Side-chain substitutions in a minibinder against the Tax1-binding protein 3 homolog

The starting design was a 93-residue minibinder that sat with its first and sixth strands against the Tax1-binding protein 3 homolog of Caenorhabditis elegans. All structures and outcomes described here were computed, not measured.

Target sequence: MTAYGHMPGEAIECLSIAVELHKQEVIDAHGQVTIRVGFKIGGGIDQDPTKAPFKYPDSGVYITNVESGSPADVAGLRKHDKILQVNGADFTMMTHDRAVKFIKQSKVLHMLVARADLPPVSLH

Starting design: GESLIPRNIDAFYEPGTSRYTITAEILNLNPGKDERVRVRLLVRNLDGKRLARRSIRITYKKSKRPTSKTVRFRVELPGPPQPLINTVWAEPQ

Predicted complex (target, then binder):
Amino acid sequence: MTAYGHMPGEAIECLSIAVELHKQEVIDAHGQVTIRVGFKIGGGIDQDPTKAPFKYPDSGVYITNVESGSPADVAGLRKHDKILQVNGADFTMMTHDRAVKFIKQSKVLHMLVARADLPPVSLH
Amino acid sequence: GESLIPRNIDAFYEPGTSRYTITAEILNLNPGKDERVRVRLLVRNLDGKRLARRSIRITYKKSKRPTSKTVRFRVELPGPPQPLINTVWAEPQ
């Protein structure tokens, strides 16, 4: 996807990246095992029915935050990546809640993400 | 000429195979007549080496409104999933 609309007749370019994320088991203060992943998602086909093509260019599932030093960060995920696939499942036409449920199911996430061919201007 | 805008490149890797499906949406802003359009895909690795090329022909019927079509390319690339640079463009015939 592009950072902005491109001129008619121009080629479009998109980087797809395979990522293997190994979730981290963490023992909390009460001795219970919790699972750390380190990214948050936004979007889904059900999340923005009346808005706002100016946020993300489609209704896909996007990574909205990556915690520094987390399993997601180590695996190479980046903020604003579009999730295309997780463990063989197509994420491009998925509801938000289904995407969350699917991501929670496994200790290892084999992900395919799209990273935009953005202009050289830094995005923060 | 009419305005053809490729957008929304997606990819799907079929687990346990060498197969990728690359999809793109091709928006025609003003299909003023029945048109035949060739859509091309170039796949490269991060070093810029060309791994695959594909093309497909689609048609648009005359319409008063912008019309979008999704094209699907099947590509086989040996080995495990790797980072790919997918380039798509469309040209009238």
């Amino acid at each position: 996807m592009t950072a902005y609309g491109h001129m008619p007749g121009e080629a479009i370019e998109c980087l797809s990246i395979a990522v293997e994320l190994h979730k981290q088991e963490v023992i909390d203060a009460h001795g219970q095992v919790t699972i750390r992943v380190g990214f948050k998602i936004g979007g889904g086909i059900d999340q923005d029915p009346t808005k706002a093509p100016f946020k993300y260019p489609d209704s896909g599932v996007y990574i909205t935050n990556v915690e520094s030093g987390s399993p997601a960060d180590v695996a190479g995920l980046r903020k604003h990546d579009k999730i295309l696939q997780v463990n063989g499942a197509d994420f491009t036409m998925m509801t938000h809640d289904r995407a969350v449920k699917f991501i929670k199911q496994s200790k290892v996430l084999h992900m395919l993400v799209a990273r935009a061919d953005l202009p050289p201007v830094s995005l923060h | 000429g009419e305005s053809l805008i490729p957008r929304n490149i997606d990819a799907f890797y079929e687990p346990g195979t060498s197969r990728y499906t690359i999809t793109a949406e091709i928006l025609n802003l003003n299909p003023g007549k029945d048109e035949r359009v060739r859509v091309r895909l170039l796949v490269r690795n991060l070093d810029g080496k060309r791994l695959a090329r594909r093309s497909i022909r689609i048609t648009y019927k005359k319409s008063k409104r912008p019309t979008s079509k999704t094209v699907r390319f099947r590509v086989e690339l040996p080995g495990p999933p790797q980072p790919l640079i997918n380039t798509v463009w469309a040209e009238p015939q």

In the binder's sixth strand, Leu84, Asn86 and Val88 formed backbone hydrogen bonds with target Ser16, Cys14 and Ile12, pairing the chains as in a β-sheet. In its first strand, Pro6 and Ile9 rested against target Ile12, Asp10 formed a salt bridge with target Lys82, and Phe12 lay across target Gln85 and Asp90. From the third strand, binder Arg44 made a salt bridge with target Glu13.

1. In predicted binding, F12T made the binder inferior to the running best, the starting design. The binder's phenyl ring had covered target Gln85 and Asp90, whereas threonine only grazed target Gln85 and Leu112. The small side chain probably left too much of this surface uncovered. Binder Leu4 also lost its backbone hydrogen bond to target Gly9.

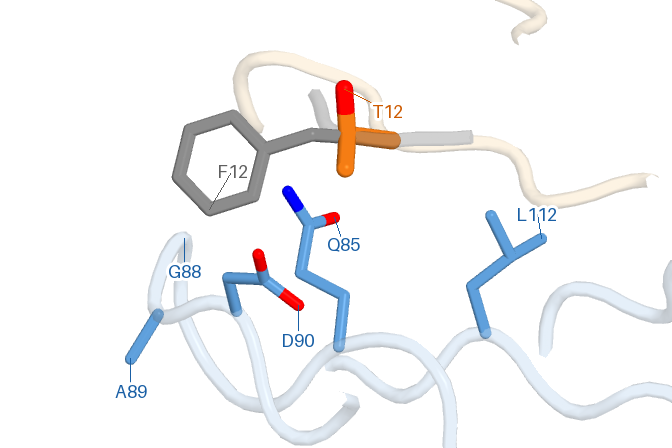
F12T is shown near target Gln85, Asp90 and Leu112, with the old side chain gray, the new one orange and target residues blue. Only one of the repeated predictions is pictured each time, with dashes for its possible hydrogen bonds; some don't hold up in repeat predictions, and the text doesn't count them.

2. Here F12L lowered predicted binding. Leucine kept contact with target Asp90 but exchanged target Gln85 for Leu84. Hydrophobicity alone therefore seemed insufficient: a broad, flat ring may lie over these polar side chains better than a branched group.

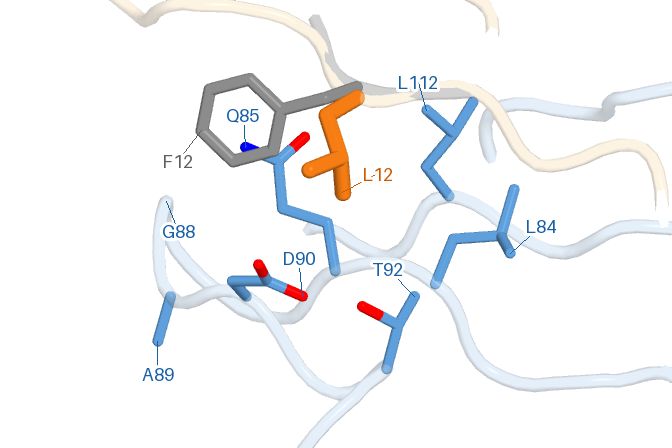
F12L is shown near target Leu84, Gln85 and Asp90.

3. Carrying P6I, the binder formed a modelled interaction stronger than that of the running best. Isoleucine kept proline's contact with target Ile12, although the backbone hydrogen bond to target His6 disappeared. Nearby, binder Arg7 gained a hydrogen bond to the backbone of target Pro57, and binder Asn8 to target Asp58. Isoleucine suits β-strands, and removing the proline ring may have let these neighbors settle against the target loop. P6I was carried forward.

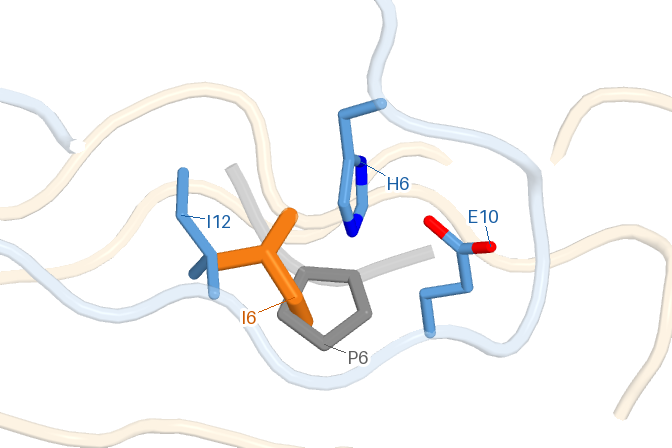
P6I is shown with target His6, Glu10 and Ile12.

4. A11P/N86D made the binder inferior to the running best in computed binding. Proline pressed against target Cys14, Ser16 and Leu84, where binder Ala11 had made little contact. Binder Asp86 kept its backbone pairing but lacked asparagine's hydrogen bond to target Ser16. Proline has no backbone NH and may have disturbed the first strand, though this mutant did not separate the substitutions.

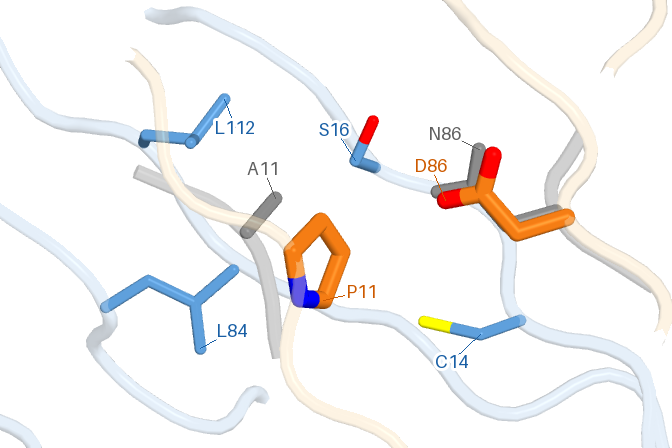
A11P/N86D is shown with target Cys14, Ser16, Leu84 and Leu112.

5. S3E probably lowered predicted binding. At this binder loop position, serine and glutamate alike only brushed target Pro8. Elsewhere, binder Arg7 lost its hydrogen bond to target Pro57, while binder Ile6 gained one to target His6. The contacts offered no clear explanation.

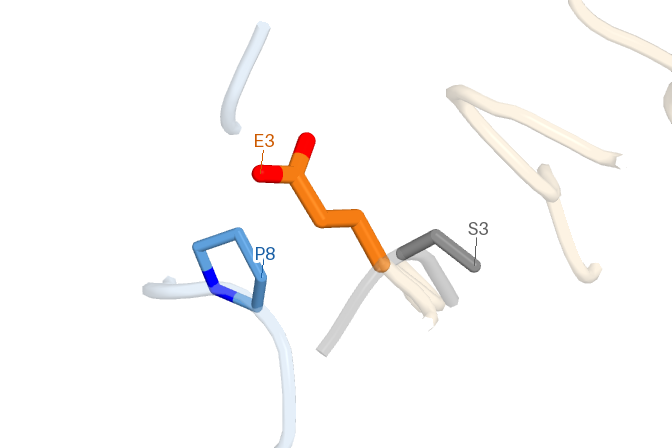
S3E is shown beside target Pro8.

6. With R44N/L84N, the modelled interaction roughly matched that of the running best, which was retained. Binder Asn44 gave up the salt bridge to target Glu13, while binder Asn84 preserved the backbone bond to target Ser16, which needs no particular side chain. Binder Asn86 also lost its hydrogen bond to that serine. Either the lost interactions contributed little, or other changes offset them, such as binder Arg7 reaching target Met1 and Ala3.

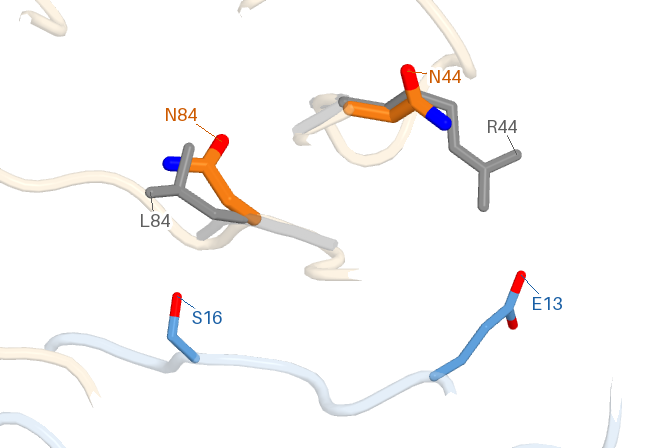
R44N/L84N is shown with target Glu13 and Ser16.

7. In predicted binding, D10R/F12Y made the binder far inferior to the running best. Binder Asp10 had paired with target Lys82, and binder Phe12 had covered target Gln85 and Asp90, but the mutant could not be placed reliably on the target. Arginine may have been repelled by the lysine, although tyrosine's added hydroxyl could also have contributed.

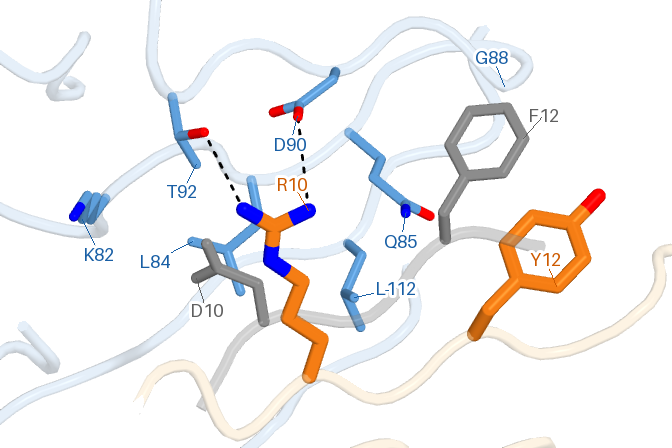
D10R/F12Y is shown near target Lys82, Leu84, Gln85 and Asp90.

8. Here G1N/I9M sharply lowered computed binding. The binder's first residue remained at the fringe of the interface. Methionine kept isoleucine's contacts with target Ile12 and Cys14 and added Glu13, but binder Arg7 and Asn8 lost their hydrogen bonds to target Pro57 and Asp58. The longer, flexible side chain may have unsettled the strand, though its effect was not isolated from G1N.

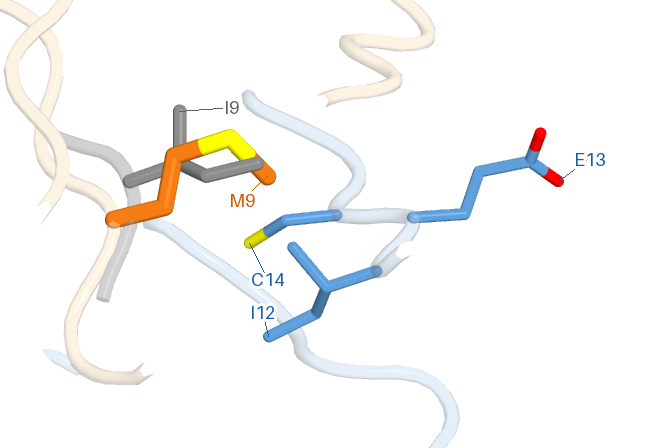
I9M is shown with target Ile12, Glu13 and Cys14.

9. Carrying A11V, the binder formed a predicted interaction about as strong as that of the running best. Valine nestled against target Ser16, Leu84 and Leu112, which alanine had scarcely reached. Losses elsewhere, including the bond from binder Arg7 to target Pro57, may have cancelled the added packing. The substitution was not kept.

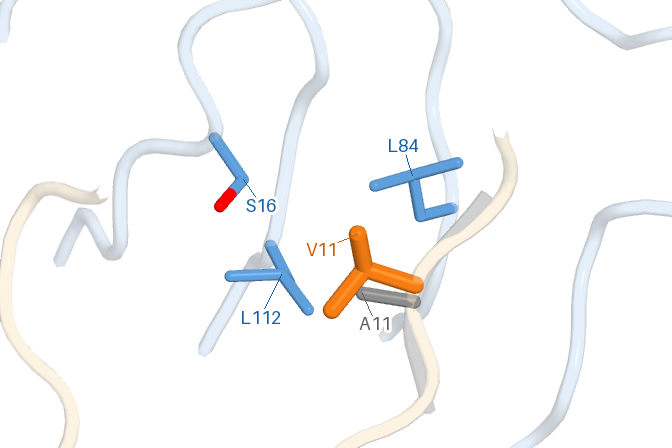
A11V is shown with target Ser16, Leu84 and Leu112.

10. P15L/T87Y probably made the binder inferior to the running best in modelled binding. Binder Leu15, in a loop, met target Gly88 more fully than proline had. Binder Tyr87 leaned on target Ala11 and Glu13 but lacked threonine's hydrogen bond to that glutamate. Trading a polar bond for bulk may have been unfavorable, as may freeing the loop from proline's constraint.

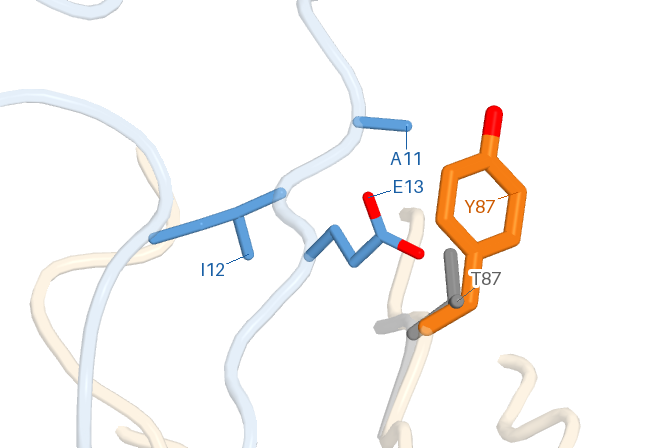
T87Y is shown with target Ala11, Ile12 and Glu13.

11. Here Y13L/N86D raised predicted binding. Binder Leu13 kept tyrosine's backbone hydrogen bond to target Gln85, and nearby binder Pro15 settled against target Gly88. Binder Asp86 retained the pairing with target Cys14 and, unlike in mutant 4, the hydrogen bond to target Ser16, whose hydroxyl is a natural partner for a carboxylate. Such similar contacts did not reveal which substitution helped. Both were carried forward.

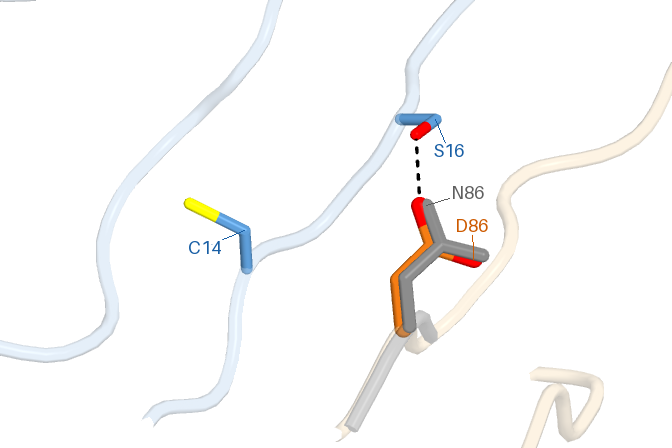
N86D is shown with target Cys14 and Ser16.

12. With A11L, the binder formed a computed interaction slightly stronger than that of the running best. Leucine rested on target Ser16 and Leu84, which alanine had only skimmed. Valine and proline had also added contact here without a net gain, so leucine's shape and reach may have mattered, although those mutants had a different background. A11L was carried forward.

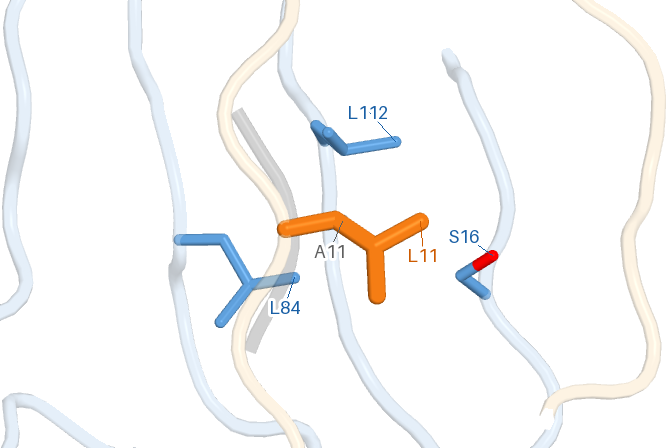
A11L is shown with target Ser16, Leu84 and Leu112.

13. In predicted binding, I9L made the binder inferior to the running best. Leucine kept contact with target Ile12 and added Cys14, but binder Asn8 lost its bond to target Asp58, and binder Leu11 its contact with target Leu84. As with methionine, a local gain accompanied neighboring losses, suggesting that β-branched isoleucine held this strand in a more favorable position.

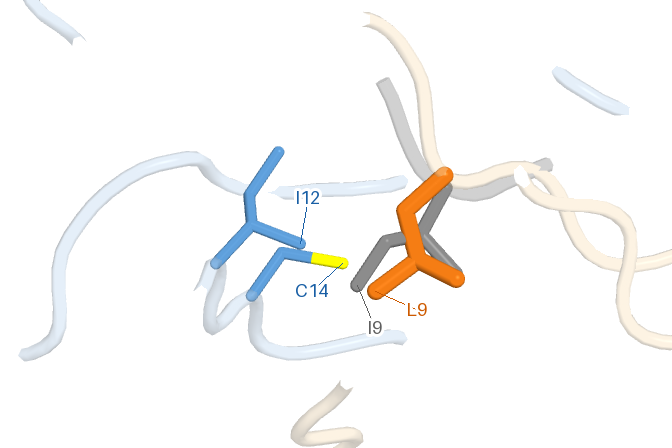
I9L is shown with target Ile12 and Cys14.

14. D86I lowered modelled binding. Isoleucine preserved the backbone pairing with target Cys14 and added side-chain contact there, but could not replace aspartate's hydrogen bond to target Ser16. A small polar residue seemed better suited, although mutant 6 had lost that bond without a net cost, so the bond may not be the whole explanation.

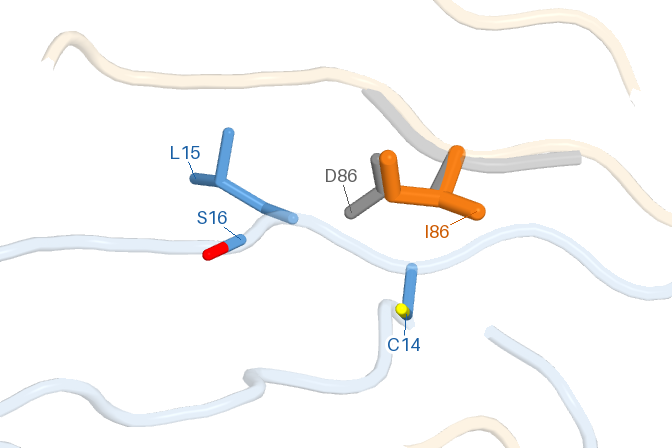
D86I is shown with target Cys14, Leu15 and Ser16.

The overall best was mutant 12, carrying P6I/A11L/Y13L/N86D. Its interface was modelled with confidence, and its predicted binding was far better than that of the starting design.

Final design: GESLIIRNIDLFLEPGTSRYTITAEILNLNPGKDERVRVRLLVRNLDGKRLARRSIRITYKKSKRPTSKTVRFRVELPGPPQPLIDTVWAEPQ

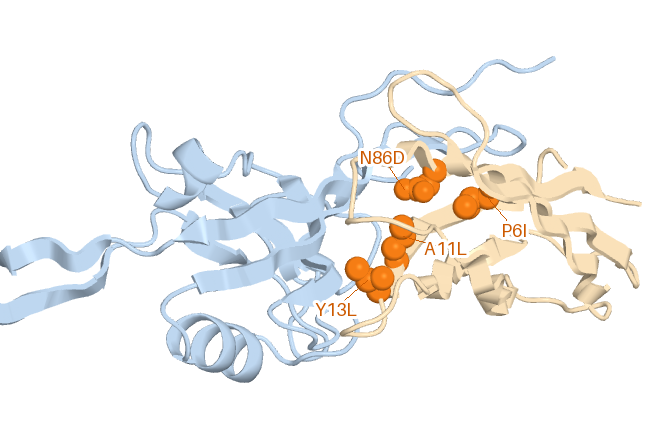
The final complex is shown with the target pale blue, the binder pale orange and the side chains that differ from the start as orange spheres.

Overall, the predictions favored a binder whose positions 84, 86 and 88 paired through the backbone with the target strand from Ile12 to Ser16, while its first strand supplied much of the side-chain contact. Along that first strand, they favored isoleucine at 6 and 9 against target Ile12, phenylalanine at 12 over target Gln85 and Asp90 and, slightly, leucine at 11. Binder Leu13 and Asp86 were favored as a pair. Keeping binder Asp10 beside target Lys82 and binder Thr87 beside target Glu13 also looked prudent, though neither was changed alone.

The predictions argued against smaller, nonaromatic side chains at binder position 12, leucine at 9 and isoleucine at 86. On evidence from paired substitutions only, they also cautioned against methionine at 9, a positive charge at 10 and proline at 11.